# Fitting a helical minibinder to a contractile injection system tube protein

How does a pair of helices hold on to a surface of strands and loops, where greasy valines, leucines and prolines lie among glutamates, threonines and exposed backbone? Covering nonpolar groups is usually favorable, but covering polar ones takes away their water. Here that surface belongs to a Myxococcales protein containing a contractile injection system tube protein N-terminal domain.

Target sequence: MSIAAGLARPPRCVLVNVLTGEAMECLFNPTQLVEKLQVNWNRLAVPGLSHQVLQFQGTSNRQLAGVEFYLDAFFATQQADASNIMAFRGFLRALTVPPAGTEGVLATAPPRVLVLWPGLLTVECVVASVEFHYRQLAVDGRVLVYTATVTFEEVLDTRVTSEQLRQEVP

Starting binder, 77 residues: SKADERLLRRLMRSIARLSGILARYIEYAQEQKARAPDGTGEISEENQRVIIRLMEVIVGAVELLIRIIERIEAENQ

This is the structural model for those sequences.
Amino acid sequence: MSIAAGLARPPRCVLVNVLTGEAMECLFNPTQLVEKLQVNWNRLAVPGLSHQVLQFQGTSNRQLAGVEFYLDAFFATQQADASNIMAFRGFLRALTVPPAGTEGVLATAPPRVLVLWPGLLTVECVVASVEFHYRQLAVDGRVLVYTATVTFEEVLDTRVTSEQLRQEVP
Amino acid sequence: SKADERLLRRLMRSIARLSGILARYIEYAQEQKARAPDGTGEISEENQRVIIRLMEVIVGAVELLIRIIERIEAENQ
Repeated sequence: MSIAAGLARPPRCVLVNVLTGEAMECLFNPTQLVEKLQVNWNRLAVPGLSHQVLQFQGTSNRQLAGVEFYLDAFFATQQADASNIMAFRGFLRALTVPPAGTEGVLATAPPRVLVLWPGLLTVECVVASVEFHYRQLAVDGRVLVYTATVTFEEVLDTRVTSEQLRQEVP
Repeated sequence: SKADERLLRRLMRSIARLSGILARYIEYAQEQKARAPDGTGEISEENQRVIIRLMEVIVGAVELLIRIIERIEAENQ
């Protein structure tokens, strides 16, 4: 369910390729989102104790797991652009491989993506996985409906503290 | 080249689209400022960071655009 912040159309989820500036607005916002947080603890068994001692190892980066995008050529044609559902597939695939070699040292990883969902979240991520499920094909094999399920992993450039997260507004 | 010229046009359209997205986000941030029941009456720090980040992405895209133009000009010599 999209969360509307005002009287206008509900805000759309936007994916932005940080390297190239290419942006894709979602025709349908994902209807659900899983935020995955994993805290890693070492568990030490000490002879004579009735319990294990816990040592903090670290916290894994936040993942937006299994974000499902629905692409339907019939709804895309309202603006006379039925070919755009495959453009979104190409956009996502480009986020899974490094860009073409340049003189830049930064060409060793896939581009970062900015996930912009007004009213819910904004995170800068890398793509951890993409799965395409082609739900409906035309007789000639053209894709009419598909879903793309993406797992994003948040990239943090700065240290984050418990106090900052307690004060964060959603 | 014809390929470079197509890439140039595609990048120009992307910059224009991203600028529109920035403008809509600024409107959203101003709406949130107006509705904050106990806010500061200022655009939130989080919204400010998003606006700045979008501006940085646009600058990077313009830098890429410039490199493509330089490549086309070098080909014409």

All structures and outcomes below come from computation, not from experiment. Each mutant is made from, and compared with, the best design so far.

## R24->M and R53->T

Binder R24 in helix 1 forms a salt bridge with target E25, as R53 in helix 2 does with target E124. Is predicted binding up, down or flat after R24->M and R53->T?

Far down, and the binder can no longer be placed reliably. Neither replacement is charged, so the lost pairing with the glutamates is a likely cause.

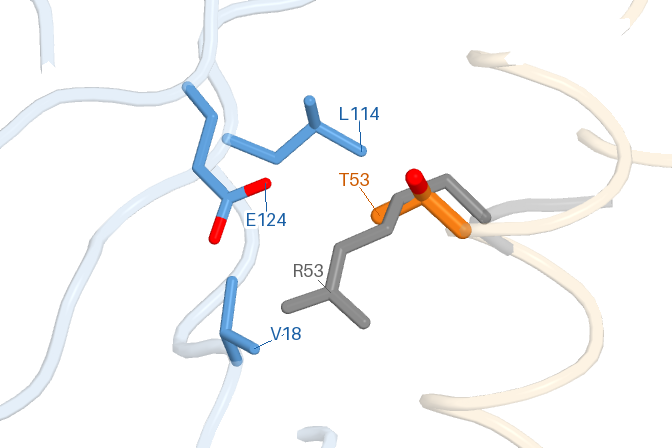
R53->T, with the old side chain gray, the new one orange, and target V18, L114 and E124 blue. The close-ups each come from a single predicted structure, whose polar contacts are dashed; the description keeps to bonds found in a majority of the models.

## S14->Y, R17->I and V50->T

Binder S14 rests against target E22, R17 grazes target A23, M24 and E25, and V50 meets target T122. If the binder carried S14->Y, R17->I and V50->T, would predicted binding strengthen?

No, it would weaken sharply. No trustworthy bound arrangement emerges, so contacts cannot tell us which mutation is responsible.

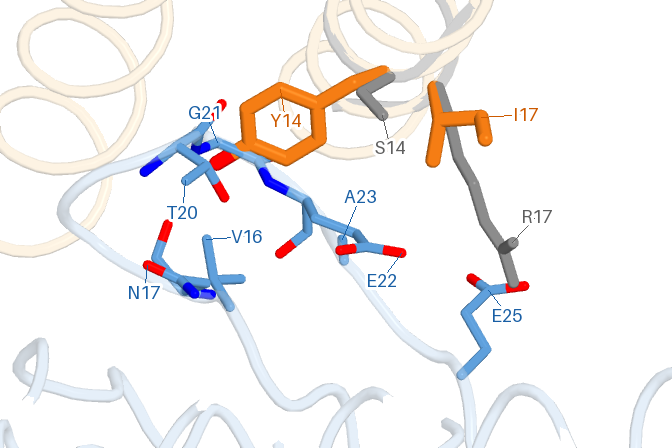
S14->Y and R17->I, overlaid on the earlier pose, near target G21, E22 and A23.

## R17->N and Y28->W

In helix 1, R17 only skims the target, while Y28 lies against target P118 and hydrogen-bonds to the G119 backbone. Weaker or stronger: the binder with R17->N and Y28->W?

Much stronger in the prediction, and both mutations are kept. Binder N17 hydrogen-bonds to the backbone of target A23, and W28 covers target P11, P118 and G119. Binder I21 gains contact with target E25, while R10 loses its salt bridge to target E22. A short amide plausibly suits exposed backbone, and a broad ring suits prolines, but their contributions cannot be separated.

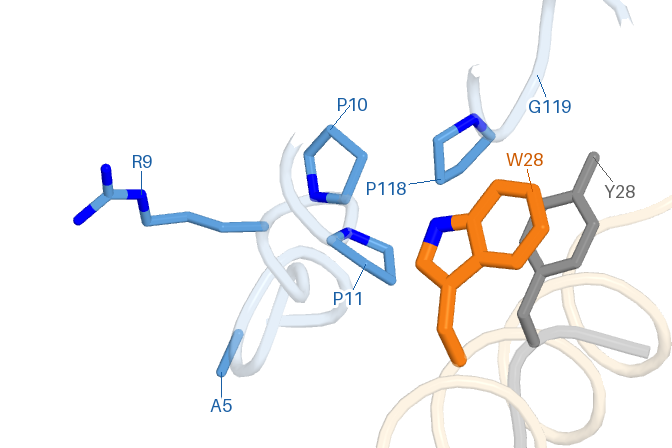
Y28->W beside target P11, P118 and G119.

## S14->N, Y25->F and I52->R

Binder S14 touches target E22, Y25 lies on target L116 and P118, and I52 has no lasting contact. Is the mutant with S14->N, Y25->F and I52->R a weaker or stronger partner?

Apparently neither, as computed, so it is set aside. Binder N14 adds a hydrogen bond to the target T20 backbone, F25 keeps the tyrosine's contacts, and R52 stays unengaged. A level result can conceal offsetting effects.

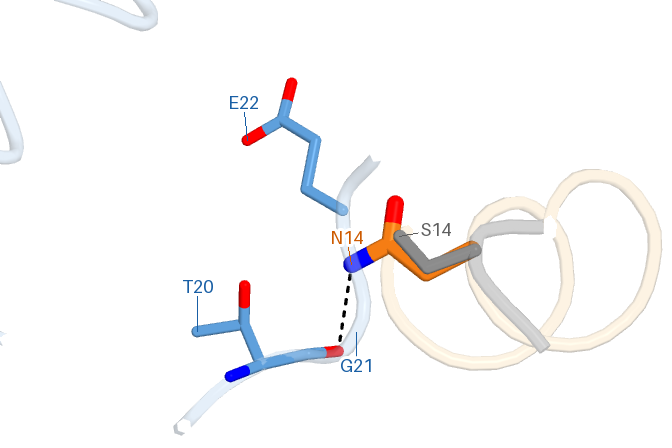
S14->N near target T20, G21 and E22.

## S14->N

Binder S14, in helix 1, still sits against target E22. Is S14->N alone tolerated without loss of affinity?

Yes, and predicted affinity even improves, so it is carried forward. N14 hydrogen-bonds to the backbone of target T20 and nestles against G21 and E22. The longer amide probably reaches backbone that serine cannot. By inference, Y25->F, I52->R or their combination cancels this gain in the previous mutant.

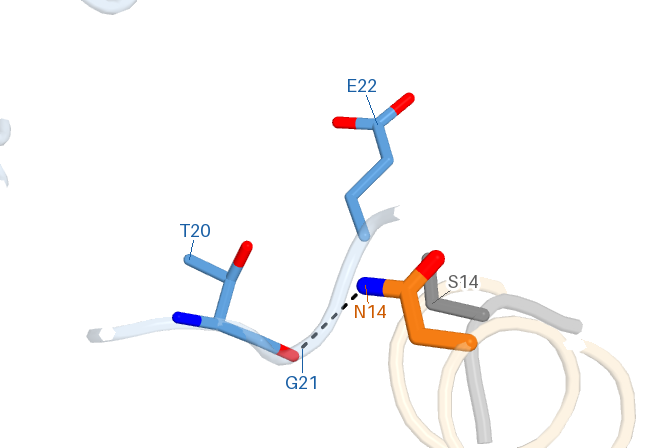
S14->N with target T20, G21 and E22.

## L7->H, R10->P and R53->P

Binder L7 touches target E103, with which R10 now forms a salt bridge. Binder R53 lies along target L114 and pairs with E124. Does binding go down after L7->H, R10->P and R53->P?

Yes, predicted binding falls steeply. Binder H7 and P10 disengage, P53 retains only target L114, and the binder shifts. Proline carries no charge and lacks the backbone NH a helix needs, so both charge pairing and helix shape may suffer.

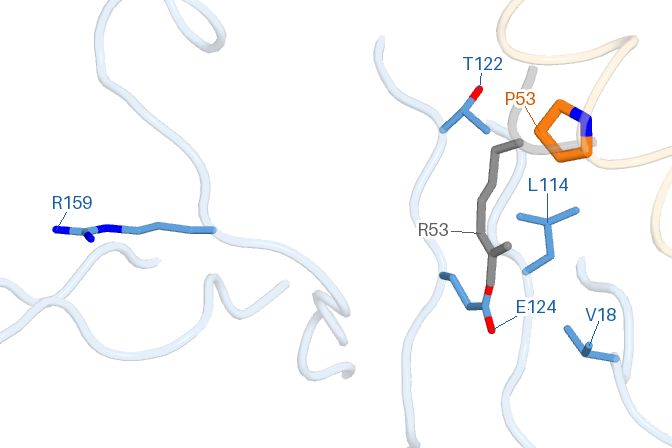
R53->P near target L114, T122 and E124.

## N14->E, E31->D and L54->H

Binder N14 bonds to the target T20 backbone, E31 brushes target A8, and L54 lightly meets target V16, L114 and L116. Up, down or flat: binding after N14->E, E31->D and L54->H?

Far down in the model, with no dependable placement. A negative charge beside target E22 and a polar ring facing hydrophobic residues are both plausible causes.

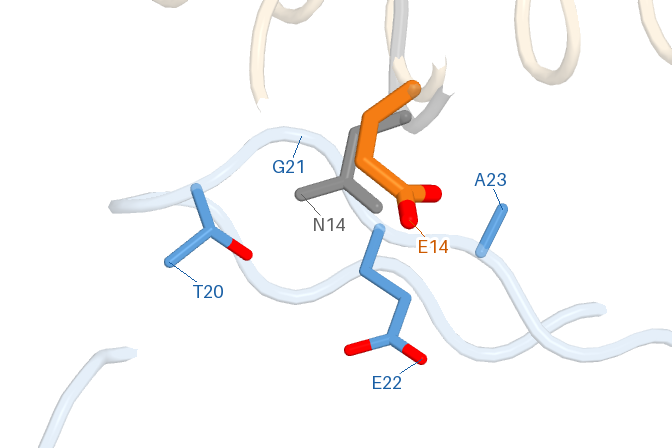
N14->E beside target T20, G21, E22 and A23.

## N14->Y and L54->Y

Binder N14 fits against target T20, G21 and E22, while L54 borders target V16, L114 and L116. With N14->Y and L54->Y, would binding get stronger?

No, it is predicted to weaken greatly, and the bound geometry is uncertain. The rings may be too bulky. Both mutants with tyrosine at binder position 14 fare badly, though neither isolates it.

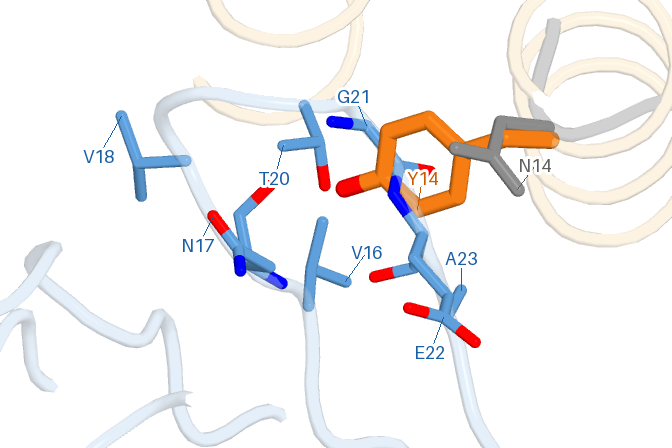
N14->Y, overlaid on the earlier pose, near target T20, G21 and E22.

## I68->Y

Binder I68, late in helix 2, leans on target E103. Is the binder weaker or stronger with I68->Y?

Weaker, by prediction. Y68 finds no stable contact, which suggests that the long, flat ring fits this spot less well than compact isoleucine.

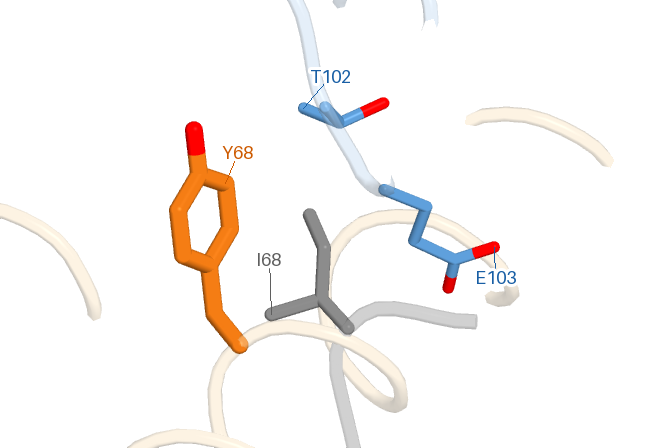
I68->Y near target T102 and E103.

## L7->Y and W28->I

Binder L7 contacts target E103, and W28 spans target P11, P118 and G119. Do L7->Y and W28->I make a weaker or stronger partner?

Much weaker, it appears from the model. Neither new residue holds a contact, and the binder moves, pulling I21 off target V14 and E25, and Y25 off target P118. Isoleucine probably cannot span the prolines as an aromatic ring does, although L7->Y may contribute.

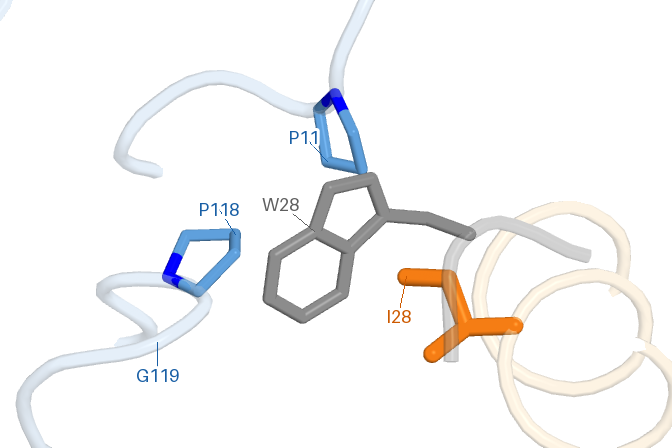
W28->I with target P11, P118 and G119.

## L7->E, W28->Y and L64->R

Binder L7 meets target E103, W28 covers the target prolines, and L64 touches target V105. Are L7->E, W28->Y and L64->R tolerated without loss of affinity?

Yes, predicted affinity is about unchanged, and the best design so far stays. In a shifted pose, binder E7 disengages, Y28 contacts target P11 and P118 and bonds to the G119 backbone, and R64 lies against target L19 and bonds to its backbone. The contact at binder position 7 thus looks more dispensable than the ring at 28, though R64 may be compensating.

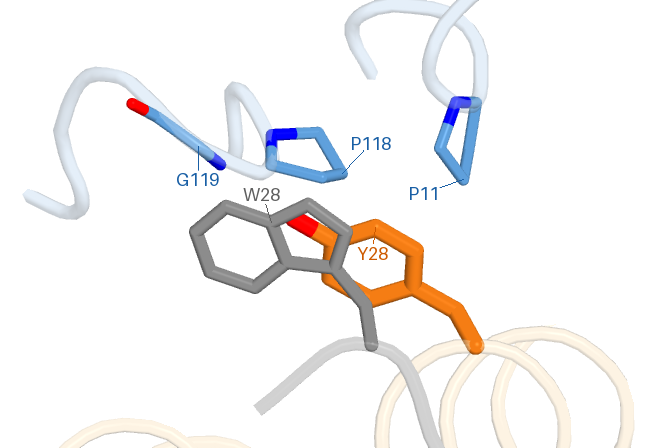
W28->Y beside target P11, P118 and G119.

## L18->V and L64->H

Binder L18 presses on target V16 and G21, and L64 on target V105. After L18->V and L64->H, does binding drop?

Yes, predicted binding drops. The binder's new valine hardly reaches those partners, and N14 loses its hydrogen bond to target T20, while H64 settles on target L19 and T20. Shortening the leucine probably loosens helix 1, but the histidine could share the blame.

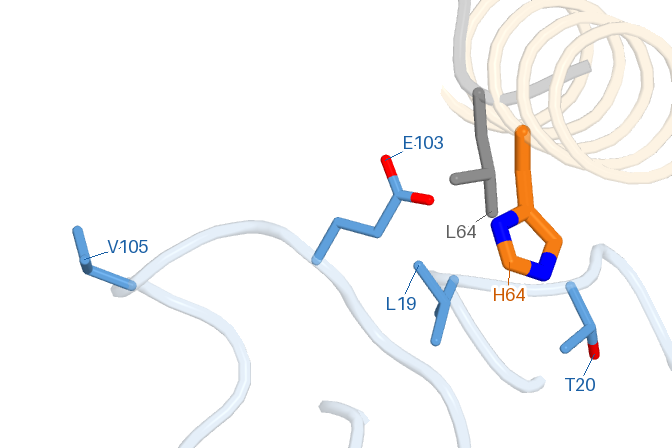
L64->H near target L19, T20 and V105.

## R53->Q

Binder R53 rests on target L114 and forms a salt bridge with E124. Up, down or flat: binding after R53->Q?

Far down, as computed. Q53 still contacts target L114, but the salt bridge is gone. This single mutation points to the charge pair as the important feature, in keeping with the mutants carrying threonine or proline here.

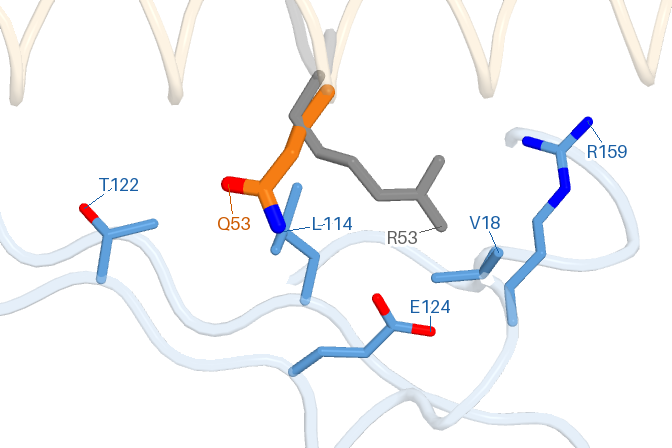
R53->Q with target L114, T122 and E124.

## L11->Y, V50->Y and R53->W

Binder L11 grazes target T20, V50 sits on target L116 and T122, and R53 pairs with target E124. If the binder carried L11->Y, V50->Y and R53->W, would it bind more strongly?

No, modelled binding would be far weaker. Y11 contacts target T20, Y50 adds target P118, and W53 spreads over target L114, T122, V123 and E124. Yet the binder shifts, drawing Y25 off target L116 and W28 off target P118. Added bulk apparently disturbs the fit without making up for the salt bridge.

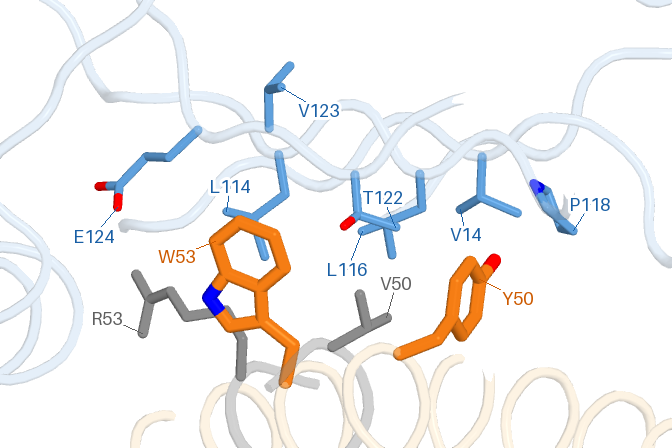
R53->W and V50->Y near target L114, L116, T122 and E124.

## V50->T, V57->I and I58->L

In helix 2, V50 touches target L116 and T122, V57 touches target V18, and I58 has no regular partner. Weaker or stronger: the binder with V50->T, V57->I and I58->L?

Stronger in the prediction, and all three are kept. T50 preserves valine's contacts and hydrogen-bonds to target T122. I57 reaches target V16, V18 and L114, binder L54 closes onto target L114, and L58 remains unengaged. These small changes plausibly refine the fit, though none is isolated. V50->T also appears in the poor S14->Y mutant, where its companions now look the likelier cause.

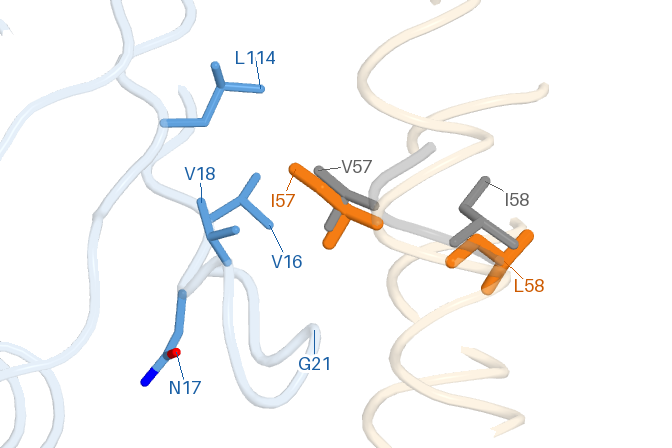
V57->I and I58->L with target V16, V18 and L114.

## R10->K and E46->M

Binder R10 now pairs with target E22, and E46 skims target L120, L121 and T122. Is the mutant with R10->K and E46->M a weaker or stronger partner?

Apparently neither in the model, so it is not adopted. K10 maintains the salt bridge, suggesting that either positive side chain serves. M46 meets target G119 without evident benefit.

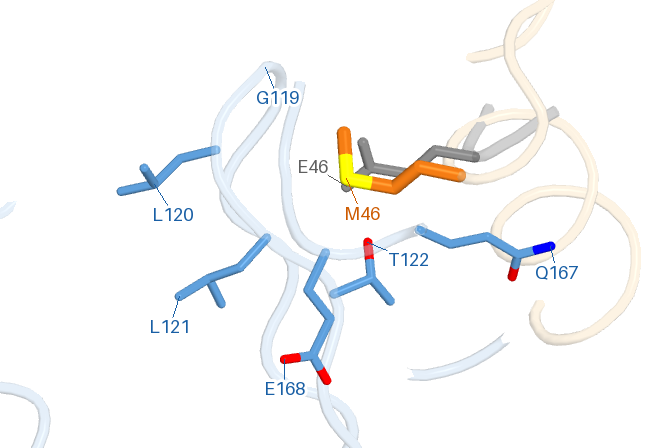
E46->M near target G119, L120, L121 and T122.

## R67->F and R71->Y

Near the end of helix 2, R67 has no persistent contact and R71 just reaches target T102. Are R67->F and R71->Y tolerated without loss of affinity?

Yes, with predicted affinity about the same, and they are not carried forward. F67 lies on target V105 and L106, and Y71 on target T102 and V105. The contacts do not explain why this extra coverage brings no gain.

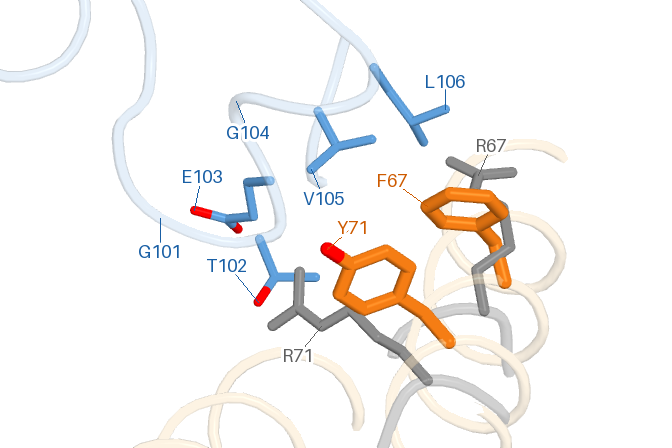
R71->Y and R67->F beside target T102, V105 and L106.

## What this target wants from a binder

The best design overall carries S14->N, R17->N, Y28->W, V50->T, V57->I and I58->L, and is predicted to bind far better than the start.

Final sequence: SKADERLLRRLMRNIANLSGILARYIEWAQEQKARAPDGTGEISEENQRTIIRLMEILVGAVELLIRIIERIEAENQ

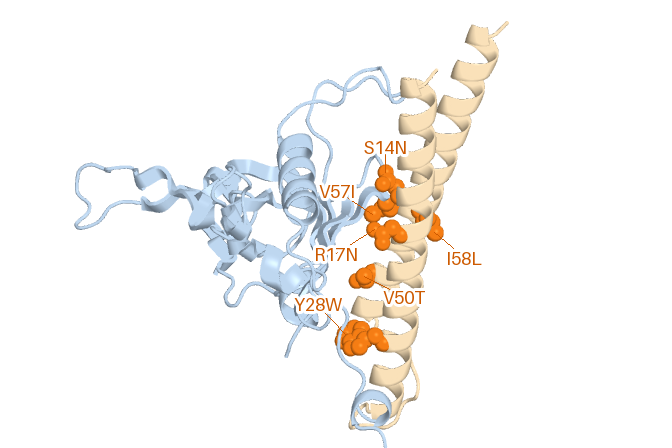
The final complex, with the target pale blue, the binder pale orange, and side chains that differ from the start as orange spheres.

On helix 1, the predictions favor asparagines at 14 and 17 for the backbone of target T20 and A23, leucine at 18 for target V16, and aromatic rings at 25 and 28 around target P118, with tryptophan at 28 in the best design. On helix 2, they favor threonine at 50 beside target T122, and leucine at 54 and isoleucine at 57 over the hydrophobic patch of target V16, V18 and L114.

Positive side chains belong opposite the target's glutamates: most clearly arginine at 53 for E124, with 24 facing E25 and 10 facing E22. The predictions argue against removing the charge at 53 or placing tyrosine at 68. Less directly, since those mutations come in groups, they also disfavor prolines within the helices, bulk or negative charge at 14, polar rings at 54, and smaller aliphatic side chains at 18 and 28.